# Interface mutations in a minibinder against a RelE/StbE family toxin

The target was a RelE/StbE family addiction module toxin from the Parcubacteria group. Its site spanned an N-terminal strand, a short loop and helices bearing both hydrophobic and charged side chains.

Target sequence: MYRIVYTRKFLKDFKKCSKSGISFREKLNEVIELLGSGSTLPEKYKDHKLNGEWEGYRECHILFDLLLVYKYCDKNVELVTLDTHDALF

Starting binder, 69 residues: MEYKIDEEERKTVEKIIKKGKEEGLSPNEILLEIAAAFEDYFEERGLFDLIQPFAEQAKEMVLEAMKNQ

Co-folded model of the target and the binder:
Amino acid sequence: MYRIVYTRKFLKDFKKCSKSGISFREKLNEVIELLGSGSTLPEKYKDHKLNGEWEGYRECHILFDLLLVYKYCDKNVELVTLDTHDALF
Amino acid sequence: MEYKIDEEERKTVEKIIKKGKEEGLSPNEILLEIAAAFEDYFEERGLFDLIQPFAEQAKEMVLEAMKNQ
Repeated sequence: MYRIVYTRKFLKDFKKCSKSGISFREKLNEVIELLGSGSTLPEKYKDHKLNGEWEGYRECHILFDLLLVYKYCDKNVELVTLDTHDALF
Repeated sequence: MEYKIDEEERKTVEKIIKKGKEEGLSPNEILLEIAAAFEDYFEERGLFDLIQPFAEQAKEMVLEAMKNQ
């Protein structure tokens, strides 16, 4: 139900992460499918709101150390970045 | 009045679609590969704002290709 919006940062991050293997790709695809449908993410993705400078954004764990930051706005879901917890915080 | 994909862009998109279908990728996975492949192309031209209209046109191509195979 939601249009997937690609930011430049996300696309650059995706190209870097694409060499992380099949598990990364399968999990990212599942998350993007669920976000596009407006579905709740399974508990294993630890989806939650962000605060502070990231107010209005959400994050989930694609891999144990790799986070997807995203935002719902209107009928869009904007994919913002893929990065490690240490790089983001 | 939307983004019009030119012949060279179409050939590249079609190549990515063909490869993605061979690899068993979903429509969203193929579309992400297309968007990622064109990220530098649009940025180098100062036209990254067109990435989303471009992706919408490419999405139609992906869905049509998946329907016919």

All structures and binding outcomes were computed, and none was measured. Each variant was made from the best design so far, the incumbent, and compared with it. Residues belong to the binder unless assigned to the target.

## Helices 2 and 3 of the binder

The first variant combined E43R + A55I. E43 had formed a salt bridge with target R8, and A55 had rested on target Y6. Predictions suggested much weaker binding than for the incumbent. R43 placed positive charge beside target R8, probably causing repulsion. I55 still touched target Y6, but Q52 lost its hydrogen bond to that residue's backbone, so either mutation could have contributed.

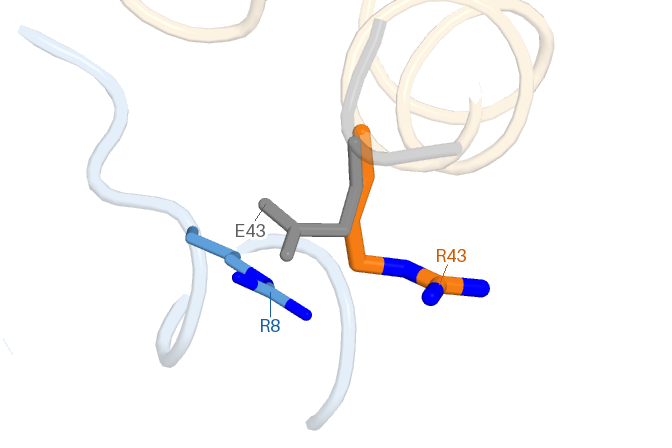
E43R beside target R8, with the old side chain in gray, the new one in orange and target residues in blue. Throughout, dashed lines are the polar contacts of just the one model drawn; the text goes by what most predictions agree on, which may be fewer bonds.

L32D + A55V altered a leucine lying against target Y6, F10 and F14, together with the alanine on target Y6. The modelled complex seemed far more loosely bound. It could not be positioned reliably, leaving the contacts unknown. Burying a carboxylate among aromatic rings is usually costly, although valine's added bulk may also have mattered.

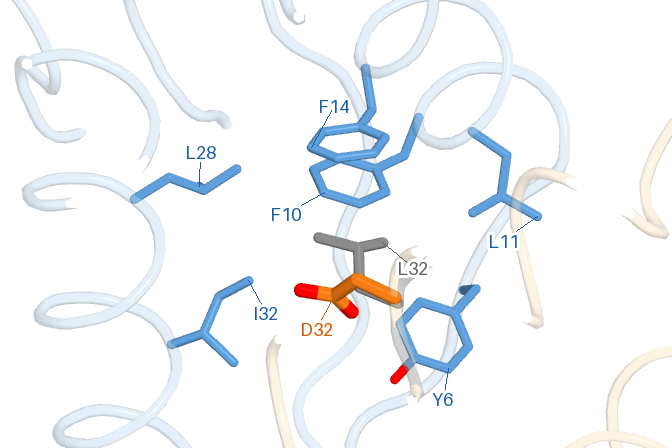
L32D, laid onto the earlier design's pose, with target Y6, F10 and F14.

E29W replaced a glutamate that had touched only target N29. The binder was predicted to bind more strongly, and this variant became the incumbent. W29 covered target F14, R25, L28 and N29, while E23 and L25 also reached target R25. The broad indole ring probably buried nonpolar surface that glutamate had left exposed.

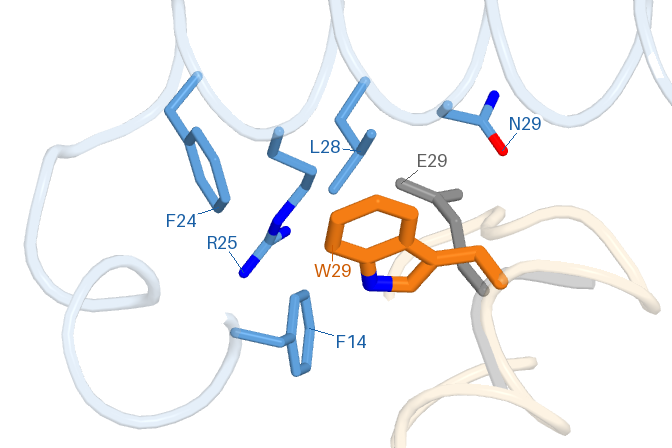
E29W with target F14, F24, R25, L28 and N29.

A36L enlarged a residue seated against target F14 and K15. Predicted affinity declined. L36 additionally reached target L11, but L32 lost target F10 and A35 lost target Y6, suggesting that the extra volume displaced the helix.

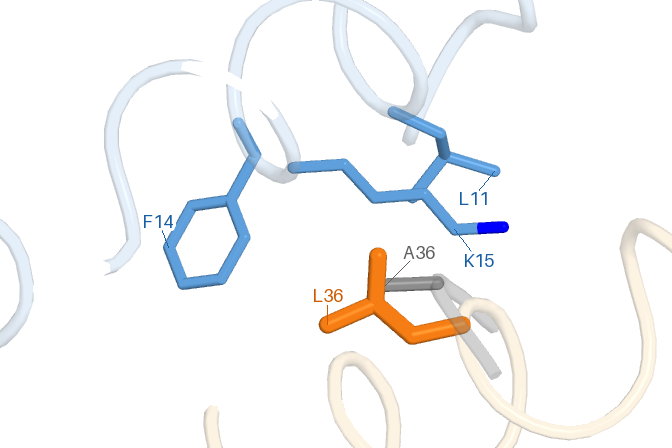
A36L with target L11, F14 and K15.

W29V + Q52R replaced the tryptophan and a glutamine hydrogen-bonded to the backbone of target I4 and Y6. Modelled binding was severely impaired. V29 touched target N29 and I32 but no longer F14, R25 or L28, and R52 kept only the bond to target Y6. The smaller footprint at position 29 was a plausible cause, though it was not isolated.

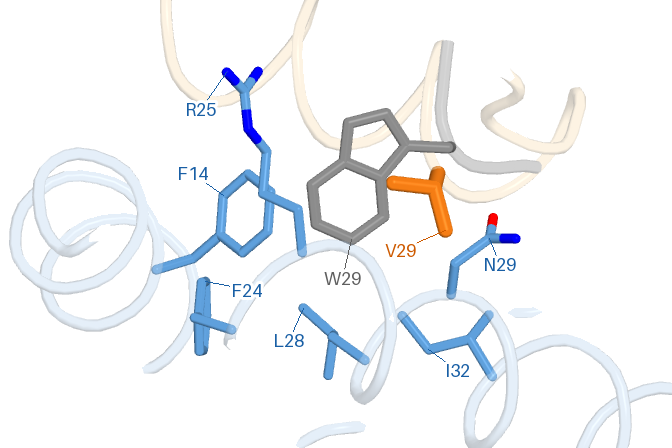
W29V with target F14, R25, L28, N29 and I32.

L32H + E43Q changed the leucine on the target's aromatic cluster and the glutamate paired with target R8. The result was predicted to be a roughly equivalent binder and was not retained. H32 lay against target Y6, F14 and I32 and hydrogen-bonded to target Y6, while Q43 touched target R8 without a salt bridge. Neutral replacements thus appeared tolerable at both positions, unless their effects cancelled.

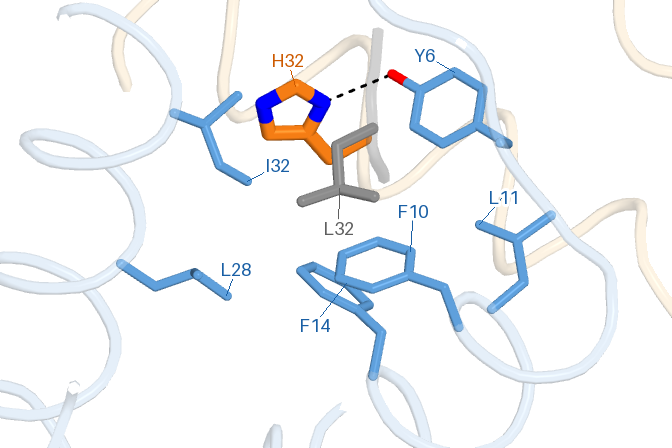
L32H with target Y6, F10, F14 and I32.

N28K replaced an asparagine hydrogen-bonded to target E33. Predictions suggested binding about as tight as that of the incumbent, which stayed. K28 formed a salt bridge with target E33, apparently exchanging one polar interaction for another of similar value.

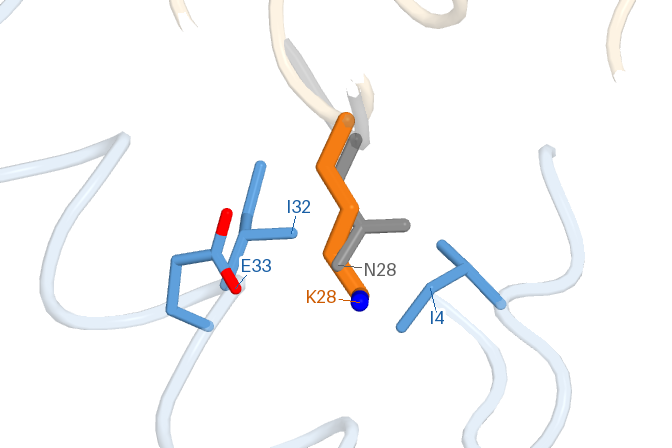
N28K with target I4, I32 and E33.

A36Y + Q52I changed the alanine against target F14 and K15 and the glutamine bonded to the target's strand. The modelled complex seemed much more loosely bound. Y36 kept the same partners, but L32 again lost target F10, consistent with crowding. I52, whose side chain cannot hydrogen-bond, made no persistent contact with the target.

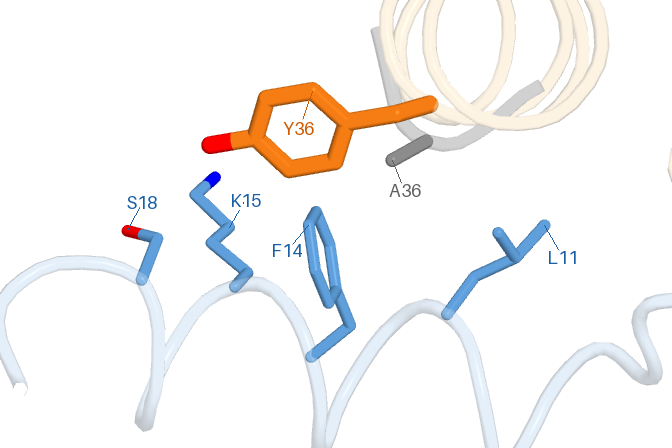
A36Y with target L11, F14, K15 and S18.

W29E + A36V restored the original glutamate in place of the broadly packed tryptophan and enlarged the alanine beside target F14 and K15. This variant was expected to bind far less strongly. E29 touched only target N29, and E23 and L25 lost target R25. V36 kept alanine's partners. Removing the indole probably explained part of the decline, and valine's bulk may have added to it.

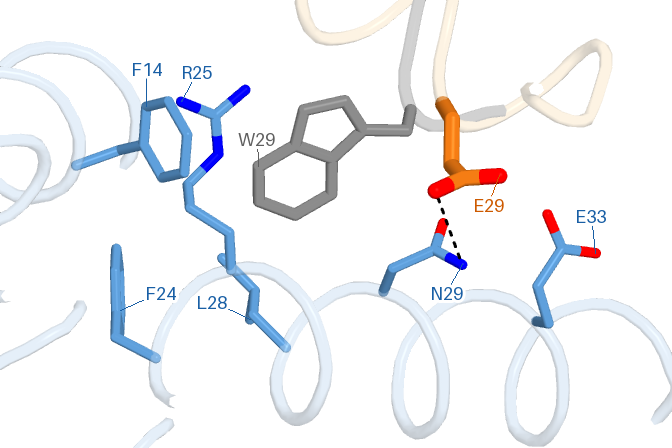
W29E with target F14, R25, L28 and N29.

## The binder's loop and the edges of the site

S26T + Q52N changed a loop serine hydrogen-bonded to target N29 and shortened the glutamine on the target's strand. Predicted affinity improved, and both mutations entered the incumbent. T26 bonded to target N29 and E33. N52 kept the backbone bond to target Y6 but not I4, and A55 touched target Y6 again. The shorter amide may have let helix 3 settle closer, but the mutations were not assessed separately here.

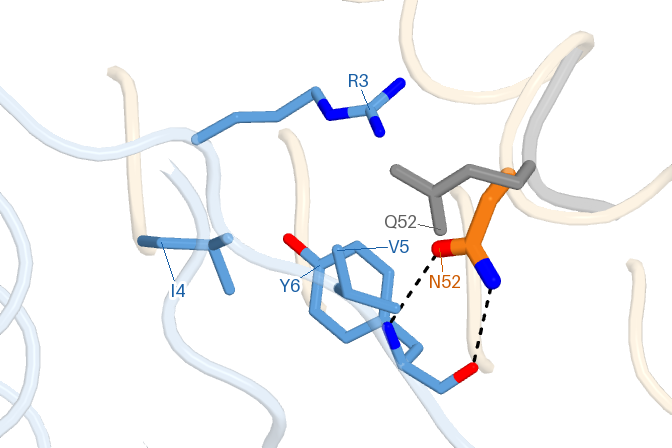
Q52N with target R3, I4, V5 and Y6.

T26S + I51L reverted the threonine bonded to target N29 and E33 and replaced an isoleucine that only grazed target Y6 and L11. Modelled binding was essentially unchanged, so neither mutation was kept. S26 bonded only to target N29, whereas L51 packed against target Y6 and L11. The effects may have been small or offsetting.

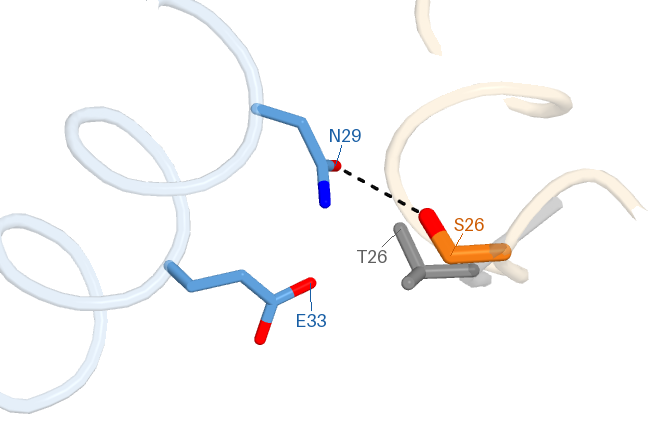
T26S with target N29 and E33.

E22K reversed the charge of a helix 1 residue with no stable target contact. The variant was predicted to be an equivalent binder and was set aside. K22 also stayed clear of the target, which probably explained the indifference.

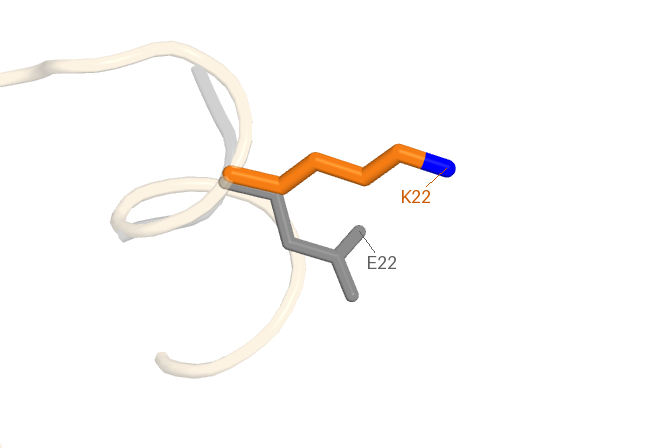
E22K, with no target residue close enough to be drawn.

T26Q lengthened the residue bonded to target N29 and E33. Predictions suggested binding about as tight as that of the incumbent, which again stayed. Q26 only brushed those residues, and N28 lost its hydrogen bond to target E33. These bonds therefore seemed to contribute little, pointing tentatively to Q52N as the source of the earlier gain.

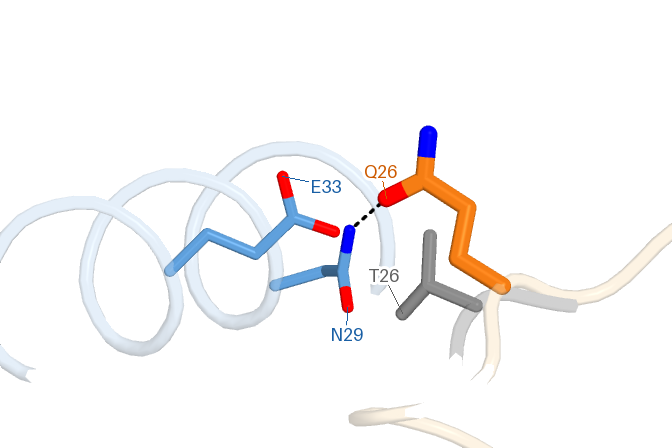
T26Q with target N29 and E33.

N28T + I51L replaced the asparagine bonded to target E33 and the isoleucine loosely adjoining target Y6 and L11. The modelled complex seemed more tightly bound, and this variant became the incumbent. T28 kept a hydrogen bond to target E33 and added packing on target N29 and I32. L51 engaged target Y6 and L11, and W29 extended to target F24. Threonine's hydroxyl and methyl groups plausibly suited this partly polar surface. I51L had brought no gain alongside T26S, but its share here remained unresolved.

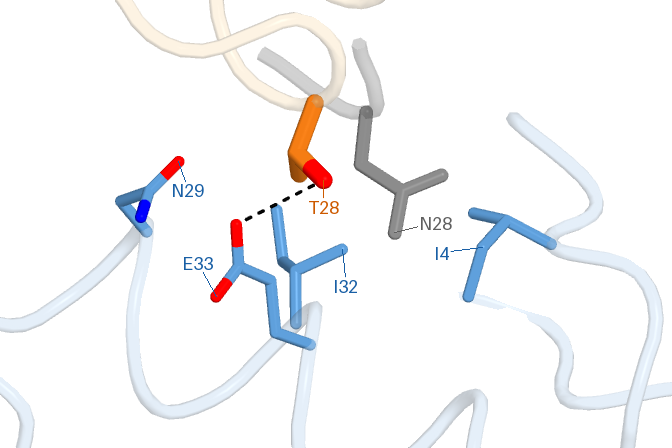
N28T with target I4, N29, I32 and E33.

## The target's aromatic residues and basic rim

A55Y enlarged the alanine resting on target Y6. The binder was predicted to bind much less strongly. Y55 packed against and hydrogen-bonded to target Y6, but L51 lost both target Y6 and L11. The ring probably pushed helix 3 away, and the earlier isoleucine and valine variants were also consistent with limited room here.

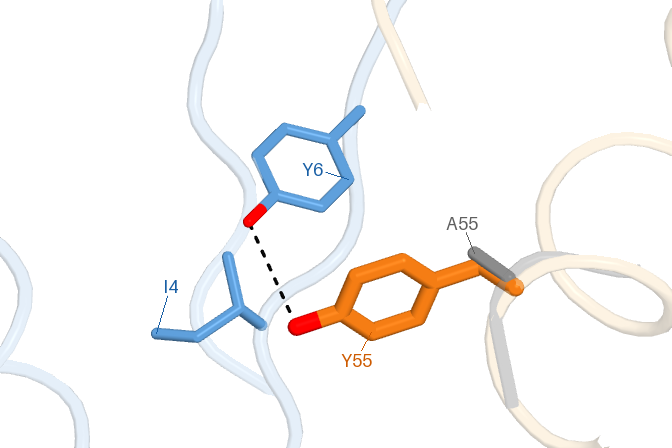
A55Y with target I4 and Y6.

W29D + D40W replaced the tryptophan spanning target F14, F24, R25, L28 and N29, and an aspartate paired with target K12 and K15. Predicted affinity declined. D29 formed a salt bridge with target R25 and a hydrogen bond with target N29 but gave up the hydrophobic contacts, while W40 scarcely reached target K15. The new polar interactions apparently did not offset the lost packing and lysine salt bridges.

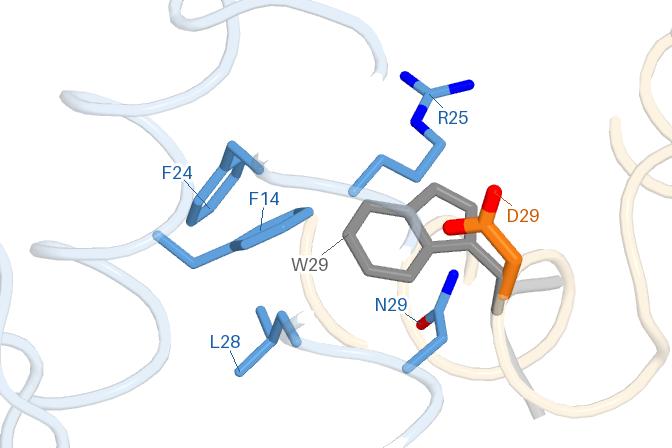
W29D with target F14, F24, R25, L28 and N29.

## Requirements of the site

The best design carried S26T + N28T + E29W + I51L + Q52N. Its interface was modelled with confidence, and it was predicted to bind far better than the starting binder.

Final sequence: MEYKIDEEERKTVEKIIKKGKEEGLTPTWILLEIAAAFEDYFEERGLFDLLNPFAEQAKEMVLEAMKNQ

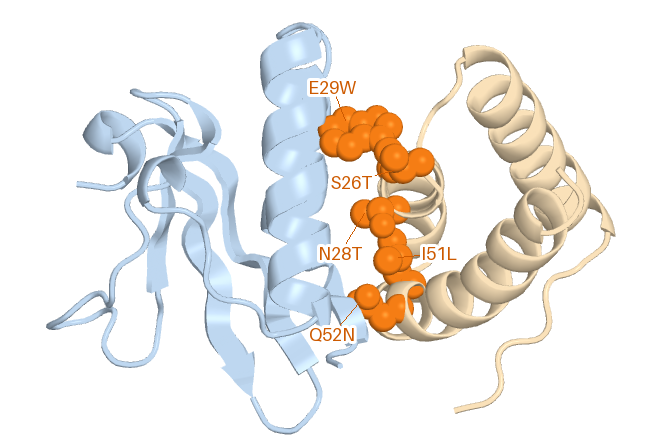
The final complex, with the target in pale blue, the binder in pale orange and side chains differing from the start as orange spheres.

The predictions favored a hydrophobic center: a large aromatic at position 29 over target F14, F24 and L28, leucine at 32 on target Y6, F10 and F14, and F48 and L51 against target L11. W29 had the clearest support, having improved predicted binding as a single mutation. Histidine appeared acceptable at 32, whereas aspartate looked risky.

At the edges, the predictions favored a short amide at 52 for the backbone of target Y6 and threonine at 28 near target I32 and E33, although each arrived with another mutation. Position 26 accepted several polar residues. Acidic E39, D40, E43 and E56 complemented target R3, R8, K12 and K15, with glutamine apparently tolerated at 43.

The changes to avoid, by these predictions, were smaller or acidic residues at 29, anything larger than alanine at 36 or 55, and probably positive charge facing target R8.